# Fitting a minibinder to a Pseudomonas PqqD family protein

How does a small helical protein cover a surface where greasy and polar groups sit side by side? Burying hydrocarbon is favorable, but each polar group buried along with it gives up water and needs a new partner. This site on a PqqD family protein from Pseudomonas poses that problem, mixing aliphatic side chains and aromatic rings with serines, amides and acidic loops.

The target sequence: MAKITRNYSINTNYRESEVGDQILLYDPVDDEFHALNLAAKLIWDTFKMGGTENDILQTYIQFFGADPGNFKADIKSAINDLSAKEILELKQRGLRYPVKQIVKLSPHAHPLMYETPNIISYKSAWMKANHPSAYLSVKFSDRWGPACD

The starting design, a 70-residue minibinder: MLSKEQIKKIYKAAKEGITLKEAEDYLNKNYSPKHAEELFKLIVLMQISSEERSIALFEEAMKKFPEKKQ

In the starting model, the binder's third helix ran across target Val19, Leu24 and Ala35 toward Ile120. Its second helix lay near target Ser133, and its fourth reached target Asp21.

Every structure and outcome here was computed rather than measured, with the effect of each change inferred from a predicted interface. A script chose the swaps, and each design was compared with the best so far, called the baseline. Swaps always refer to binder residues.

## The third helix and its flanks

The first design, Gly17Asn + Ile18Thr + Glu37Gln + Ile48Val, boosted predicted affinity for the target. On the third helix, Val48 gave up isoleucine's contact with target Leu36 but stayed against Ala35, Asn37, Asn118 and Ile120, adding a backbone hydrogen bond to Asn37. Being one carbon smaller may have let it settle closer.

In the binder's loop, Asn17 rested on target Trp126, which glycine had only grazed, while Thr18 stayed peripheral. Binder Gln37 met target Ser137 as glutamate had. No single swap can take the credit, and all four entered the baseline.

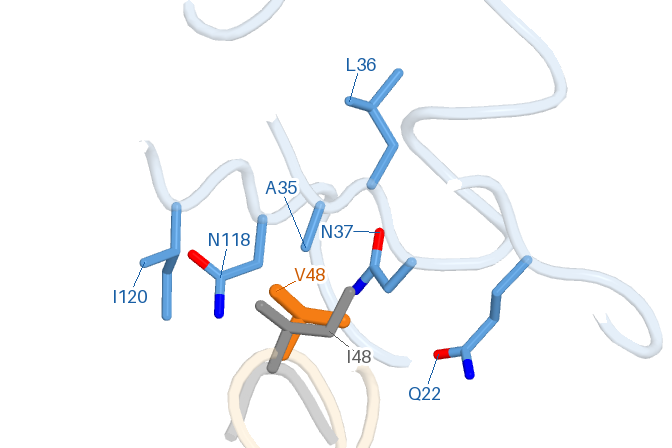
Ile48Val, with the old side chain in gray, the new one in orange, and target residues including Ala35, Asn37 and Ile120 in blue. These views use one predicted model apiece and draw its polar contacts as dashes; the text goes by what most predictions agree on, which may be fewer bonds.

Arg53Lys + Leu57Phe, both on the fourth helix, weakened modelled binding. Lysine kept the salt bridge to target Asp21, while phenylalanine lay against target Gly20 and Asp21 instead of Gln22. An aromatic ring may be a poor neighbor for that acidic loop, or lysine an imperfect substitute for arginine's broad charged group. Neither swap was kept.

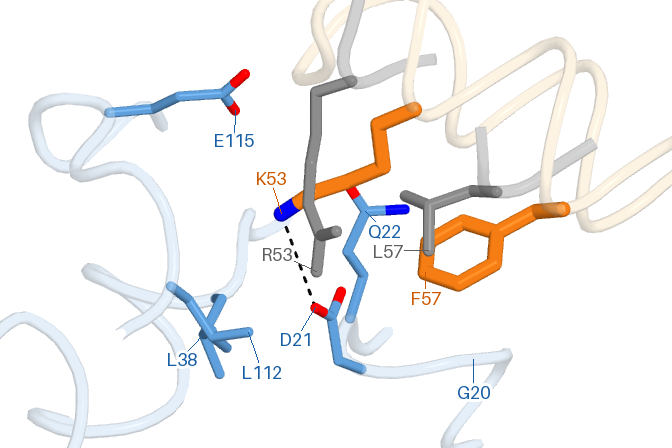
Arg53Lys + Leu57Phe beside target Gly20, Asp21 and Gln22.

Once Lys41Glu + Leu45Met was made in the middle of the third helix, the predicted interaction was undermined. Lys41 had laid its long hydrocarbon stem across target Val19, Leu24 and Ala134 and hydrogen-bonded to Ser17. Glutamate found a salt bridge with target Arg143 but lost that bond and much of the packing. Methionine kept leucine's partners and added target Ile23, so position 41 is the likelier cause. The baseline stood.

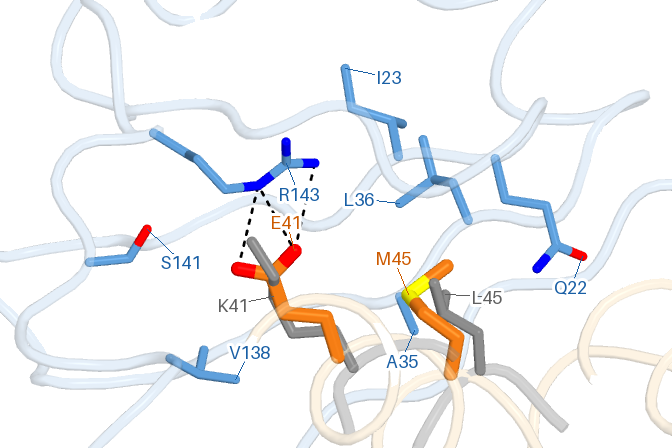
Lys41Glu + Leu45Met with target Gln22, Ile23, Val138 and Arg143.

Phe40Thr + Glu52Trp appeared to have no real effect on computed binding. On the third helix, threonine kept phenylalanine's contact with target Ala134 and traded Ser133 for His131. On the fourth, tryptophan leaned on target Met113, which glutamate had hardly reached. The ring at position 40 thus seemed dispensable, although opposing effects could have cancelled. The pair was not carried forward.

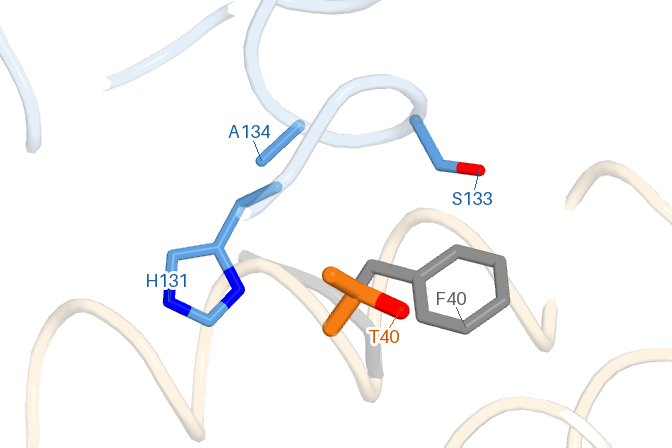
Phe40Thr beside target His131, Ser133 and Ala134.

## Along the target's strands

The binding prediction for Asn17Gln + Gln37Lys + Leu42Tyr + Leu45Lys was a large loss. This design could not be placed reliably on the target, so its contacts are unknown. In the baseline, binder Asn17 and Gln37 had touched target Trp126 and Ser137 respectively, and both leucines had met target Val19. Leu45 also covered target Leu24 and Ala35, where burying lysine's charge would plausibly be costly, though the other swaps may have contributed. All were dropped.

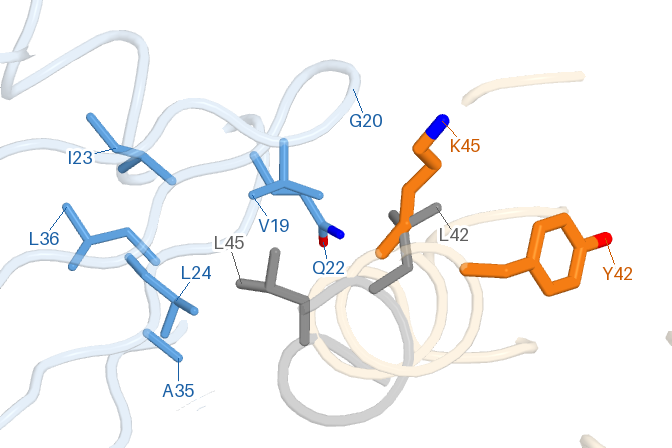
Leu45Lys + Leu42Tyr laid onto the earlier design's pose, near target Val19, Leu24 and Ala35.

The Val48Tyr + Leu57Val pair severely compromised predicted affinity. Again no trustworthy arrangement emerged, and the baseline stayed. Val48 had fitted among target Ala35, Asn37, Asn118 and Ile120, close enough for backbone hydrogen bonds, and a tyrosine ring may simply have been too large. Shortening binder Leu57, which had touched target Gln22, could also have mattered.

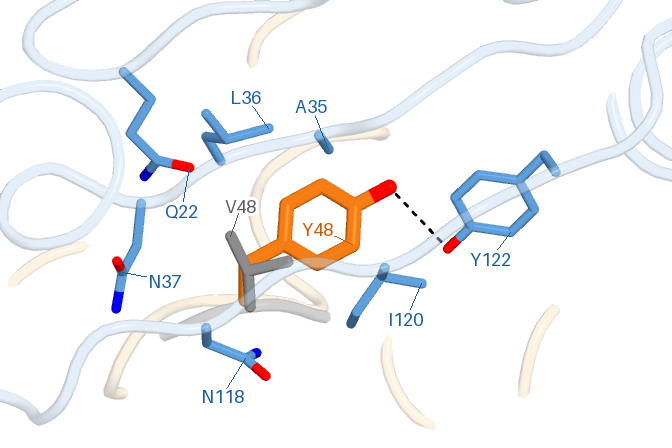
Val48Tyr among target Ala35, Asn37, Asn118 and Ile120.

## Around the target's helical stretch

Glu24Asp + Phe40Ser strengthened predicted binding. On the second helix, Glu24 had only brushed target Pro132 and Ser133 in the baseline. The shorter aspartate nestled against both and hydrogen-bonded to the side chain and backbone of Ser133. Binder Ser40 kept phenylalanine's neighbors while adding a hydrogen bond to the backbone of target Ala134.

Nearby, binder Leu20, Lys21 and Asn28 gained contacts with target His131, Pro132 and Ser133 respectively. Together, the smaller polar side chains may have let this face draw closer to the target's backbone. Both joined the baseline.

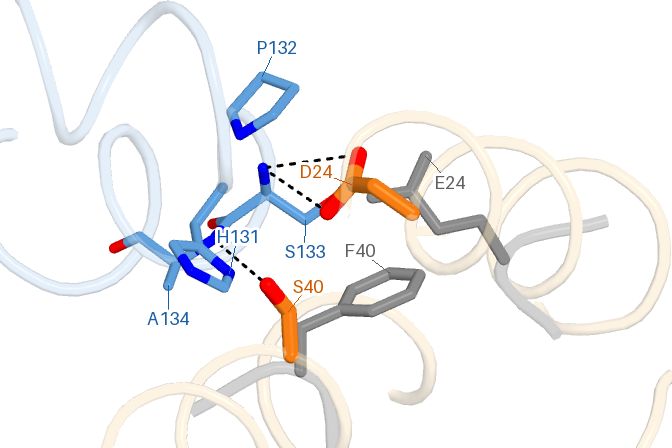
Glu24Asp + Phe40Ser with target His131, Pro132, Ser133 and Ala134.

With Asn28Gly + Lys41Arg + Leu42Ala + Glu52Gln in place, the modelled interaction was undermined. Glycine lost the hydrogen bond to target Ser133 and may have loosened the second helix, while alanine scarcely reached target Val19. Arginine preserved lysine's hydrogen bonds but left target Leu24, and Gln52 found no lasting partner. Several small costs may have added up, and the design was set aside.

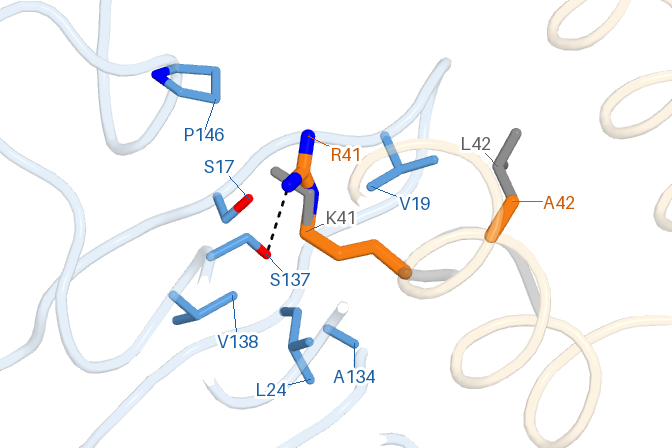
Lys41Arg + Leu42Ala near target Ser17, Val19, Leu24 and Ser137.

## The aromatic patch and its neighbors

Gln47Lys + Ser49Thr appeared to improve binding in the prediction. Near the end of the third helix, Gln47 had hydrogen-bonded to target Tyr122. Lysine instead lay against target Tyr122, Trp126 and His131 and hydrogen-bonded to the histidine. A long, positively charged side chain generally suits such aromatic surroundings. In the following loop, Thr49 exchanged serine's hydrogen bond to target Glu115 for one to Gln22, and packed against that residue too. Either swap could have helped, and both were carried forward.

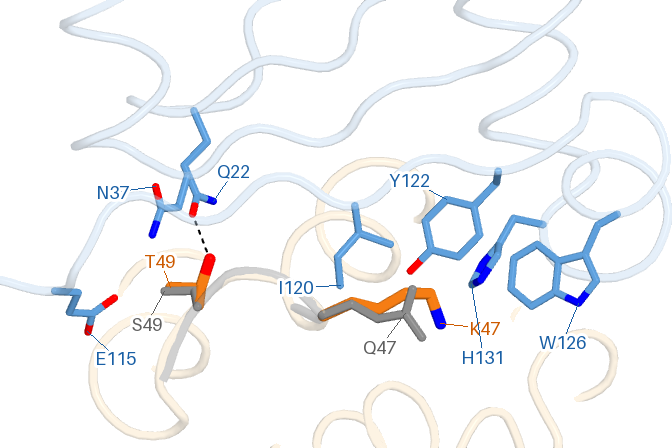
Gln47Lys + Ser49Thr with target Gln22, Tyr122, Trp126 and His131.

The computed binding call for Asp24Glu + Lys47Gln was a loss. Both swaps restored starting residues. Glutamate maintained aspartate's hydrogen bonds to target Ser133, whereas glutamine went back to bonding with target Tyr122 and let go of Trp126 and His131. That points toward position 47, although binder Leu20 and Lys21 also lost contacts. The baseline kept Asp24 and Lys47.

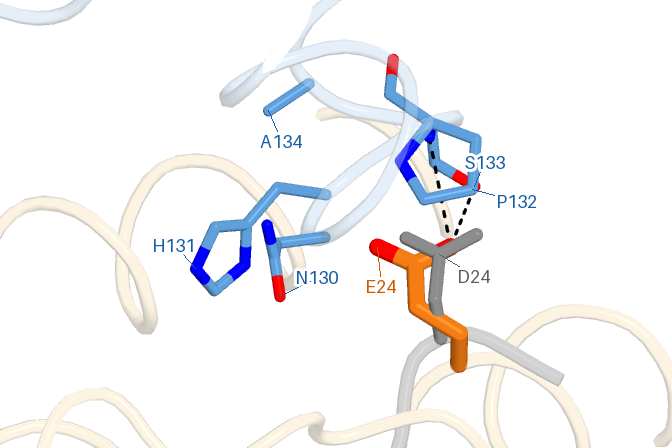
Asp24Glu beside target His131, Pro132 and Ser133.

The Ser40Thr + Leu45Tyr pair sharply compromised expected affinity. No dependable pose was found, and the design was discarded. Threonine at position 40 had been tolerated earlier, albeit before serine's bond to target Ala134 existed. Suspicion therefore falls more on tyrosine, whose bulky, polar-tipped ring may not fit where Leu45 met target Val19, Leu24 and Ala35.

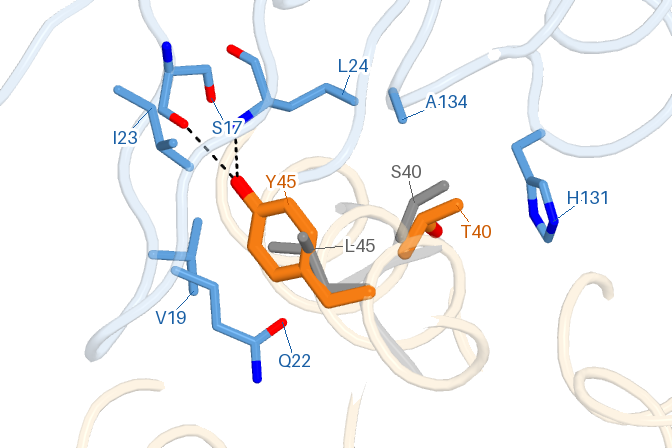
Leu45Tyr + Ser40Thr with target Val19, Leu24, His131 and Ala134.

Lys9Glu + Lys47Gln weakened predicted binding. Position 9, on the first helix, had no persistent contact with either side chain. Gln47 again held target Tyr122 without reaching Trp126 or His131, and binder Asn17 and Leu20 also came away from that tryptophan. This supports a role for Lys47, though an indirect effect of the charge reversal at position 9 cannot be excluded. Neither swap was adopted.

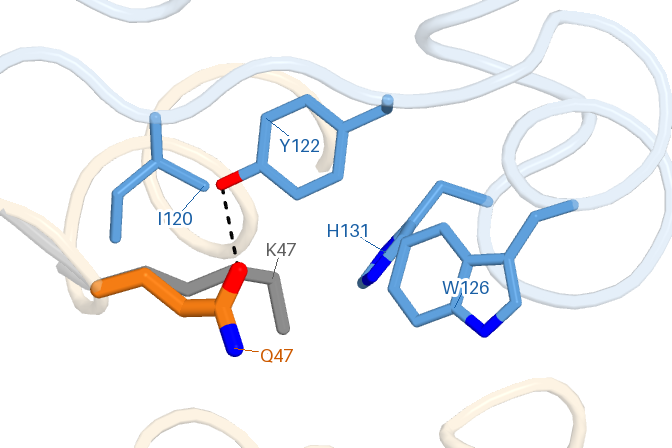
Lys47Gln among target Ile120, Tyr122, Trp126 and His131.

## Across the second and third helices

Once Asp24Leu + Lys41Val was made, the computed interaction was badly undermined. Leucine's side chain could not replace aspartate's hydrogen bonds to target Ser133 and only skimmed Asn130. Valine still touched target Val19, Leu24 and Ala134 but had no amine to offer Ser17 and Ser137. Both swaps removed partners for the target's serines, a likely reason that extra hydrophobicity did not pay. The baseline was unchanged.

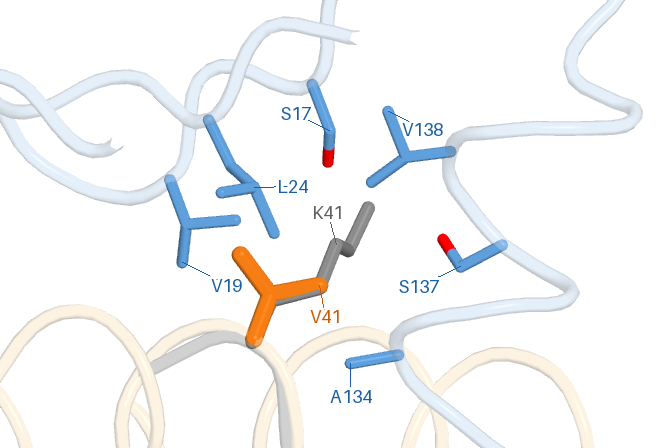
Lys41Val with target Ser17, Val19, Leu24 and Ser137.

Val48Leu + Leu57Gly appeared to impair modelled binding greatly. Leucine added contact with target Leu36 but lost the backbone hydrogen bond to Asn37, and binder Asn17 and Leu20 slipped off target Trp126. Extra bulk at position 48 may have shifted the whole binder. Leu57 had been marginal at the interface, but glycine there could have destabilized the fourth helix. Both swaps were rejected.

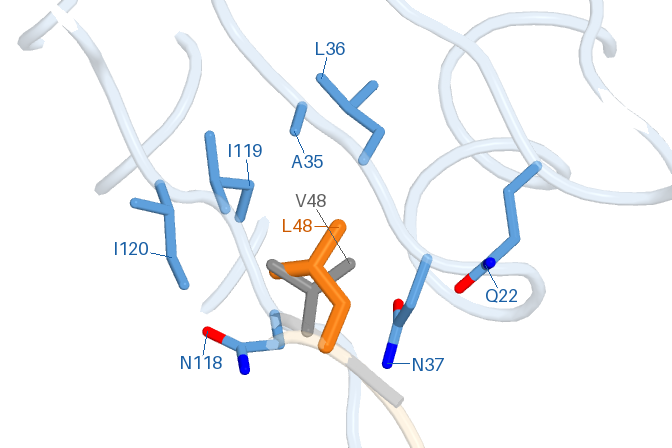
Val48Leu among target Leu36, Asn37, Asn118 and Ile120.

The binding prediction for Ser40Leu + Lys41Val was a heavy loss. Leu40 touched target Ser133 but lacked serine's bond to the Ala134 backbone. Val41 retained only target Val19 and Leu24, and binder Leu20 lost its hold on the target's helical stretch. As with the earlier Lys41Val design, hydrocarbon seemed a poor replacement for hydrogen-bonding groups, though neither design isolated that swap. The pair was not kept.

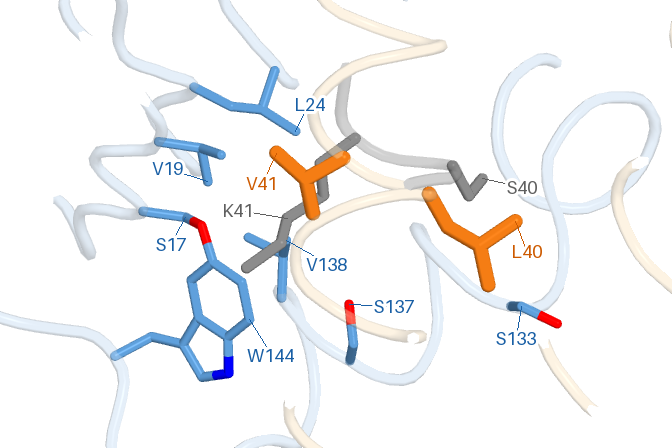
Lys41Val + Ser40Leu near target Ser17, Val19, Ser133 and Ser137.

The Leu20Val + Ile43Val pair compromised predicted affinity. On the second helix, Leu20 had spanned target Trp126, Asn130 and His131, and the shorter valine no longer reached the tryptophan. Position 43 remained at the fringe of target His131. Lost aromatic contact is a plausible cause, as is valine's lower preference for helices. The baseline held.

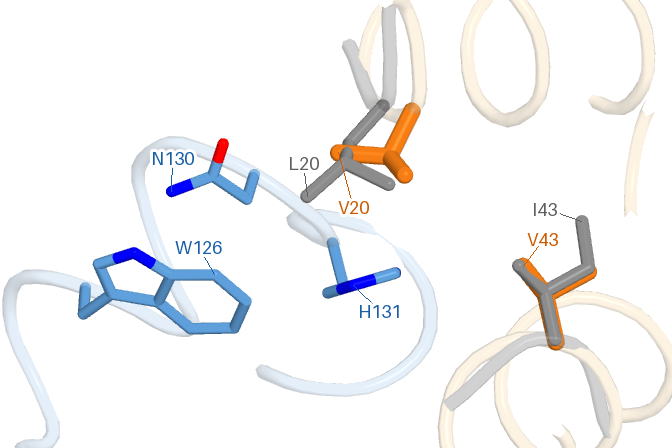
Leu20Val + Ile43Val beside target Trp126, Asn130 and His131.

Lys21Gly + Val48Ile greatly weakened computed binding. Glycine removed the second helix's lysine contact with target Pro132. Isoleucine, like leucine before it, reached target Leu36 without the backbone bond to Asn37, and binder Lys47 lost its hydrogen bond to target His131. The starting design had accommodated Ile48, so a more flexible second helix may share the blame. Neither swap was retained.

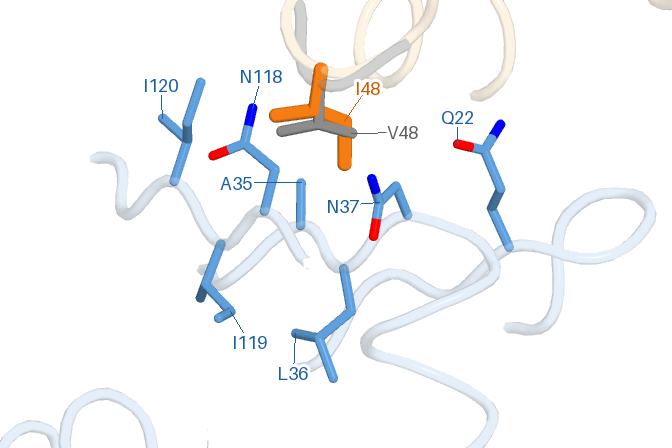
Val48Ile among target Ala35, Leu36, Asn37 and Ile120.

## The whole interface

The best design combined Gly17Asn + Ile18Thr + Glu24Asp + Glu37Gln + Phe40Ser + Gln47Lys + Ile48Val + Ser49Thr. Its interface was modelled with confidence, and its predicted binding was far better than that of the starting design.

The final sequence: MLSKEQIKKIYKAAKENTTLKEADDYLNKNYSPKHAQELSKLIVLMKVTSEERSIALFEEAMKKFPEKKQ

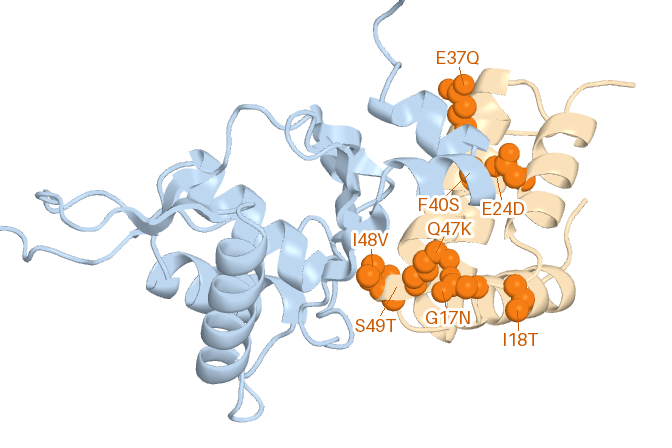
The final complex, with the target in pale blue, the binder in pale orange, and side chains that differ from the start as orange spheres.

Because swaps always came in groups, what this target wants at each position remains an inference. On the binder's third helix, the predictions favor leucine at 45 against the hydrophobic strands and compact valine at 48, with its backbone bonded to target Asn37. They favor lysine at 41, combining packing with hydrogen bonds to target Ser17 and Ser137, and lysine at 47 against the aromatic patch.

Along the target's helical stretch, they favor short polar side chains, with binder Asp24 and Asn28 bonding to target Ser133 and binder Ser40 to target Ala134. Binder Leu20 and Lys21 supply the neighboring packing, while Thr49 and Arg53 hold target Gln22 and Asp21 on the other flank.

The predictions argue against charge or an aromatic ring at 45, anything larger than valine at 48, pure hydrocarbon at 24, 40 or 41, and glycine in the helices. They favor a binder that covers the greasy patches without crowding them and gives the adjacent polar groups a partner.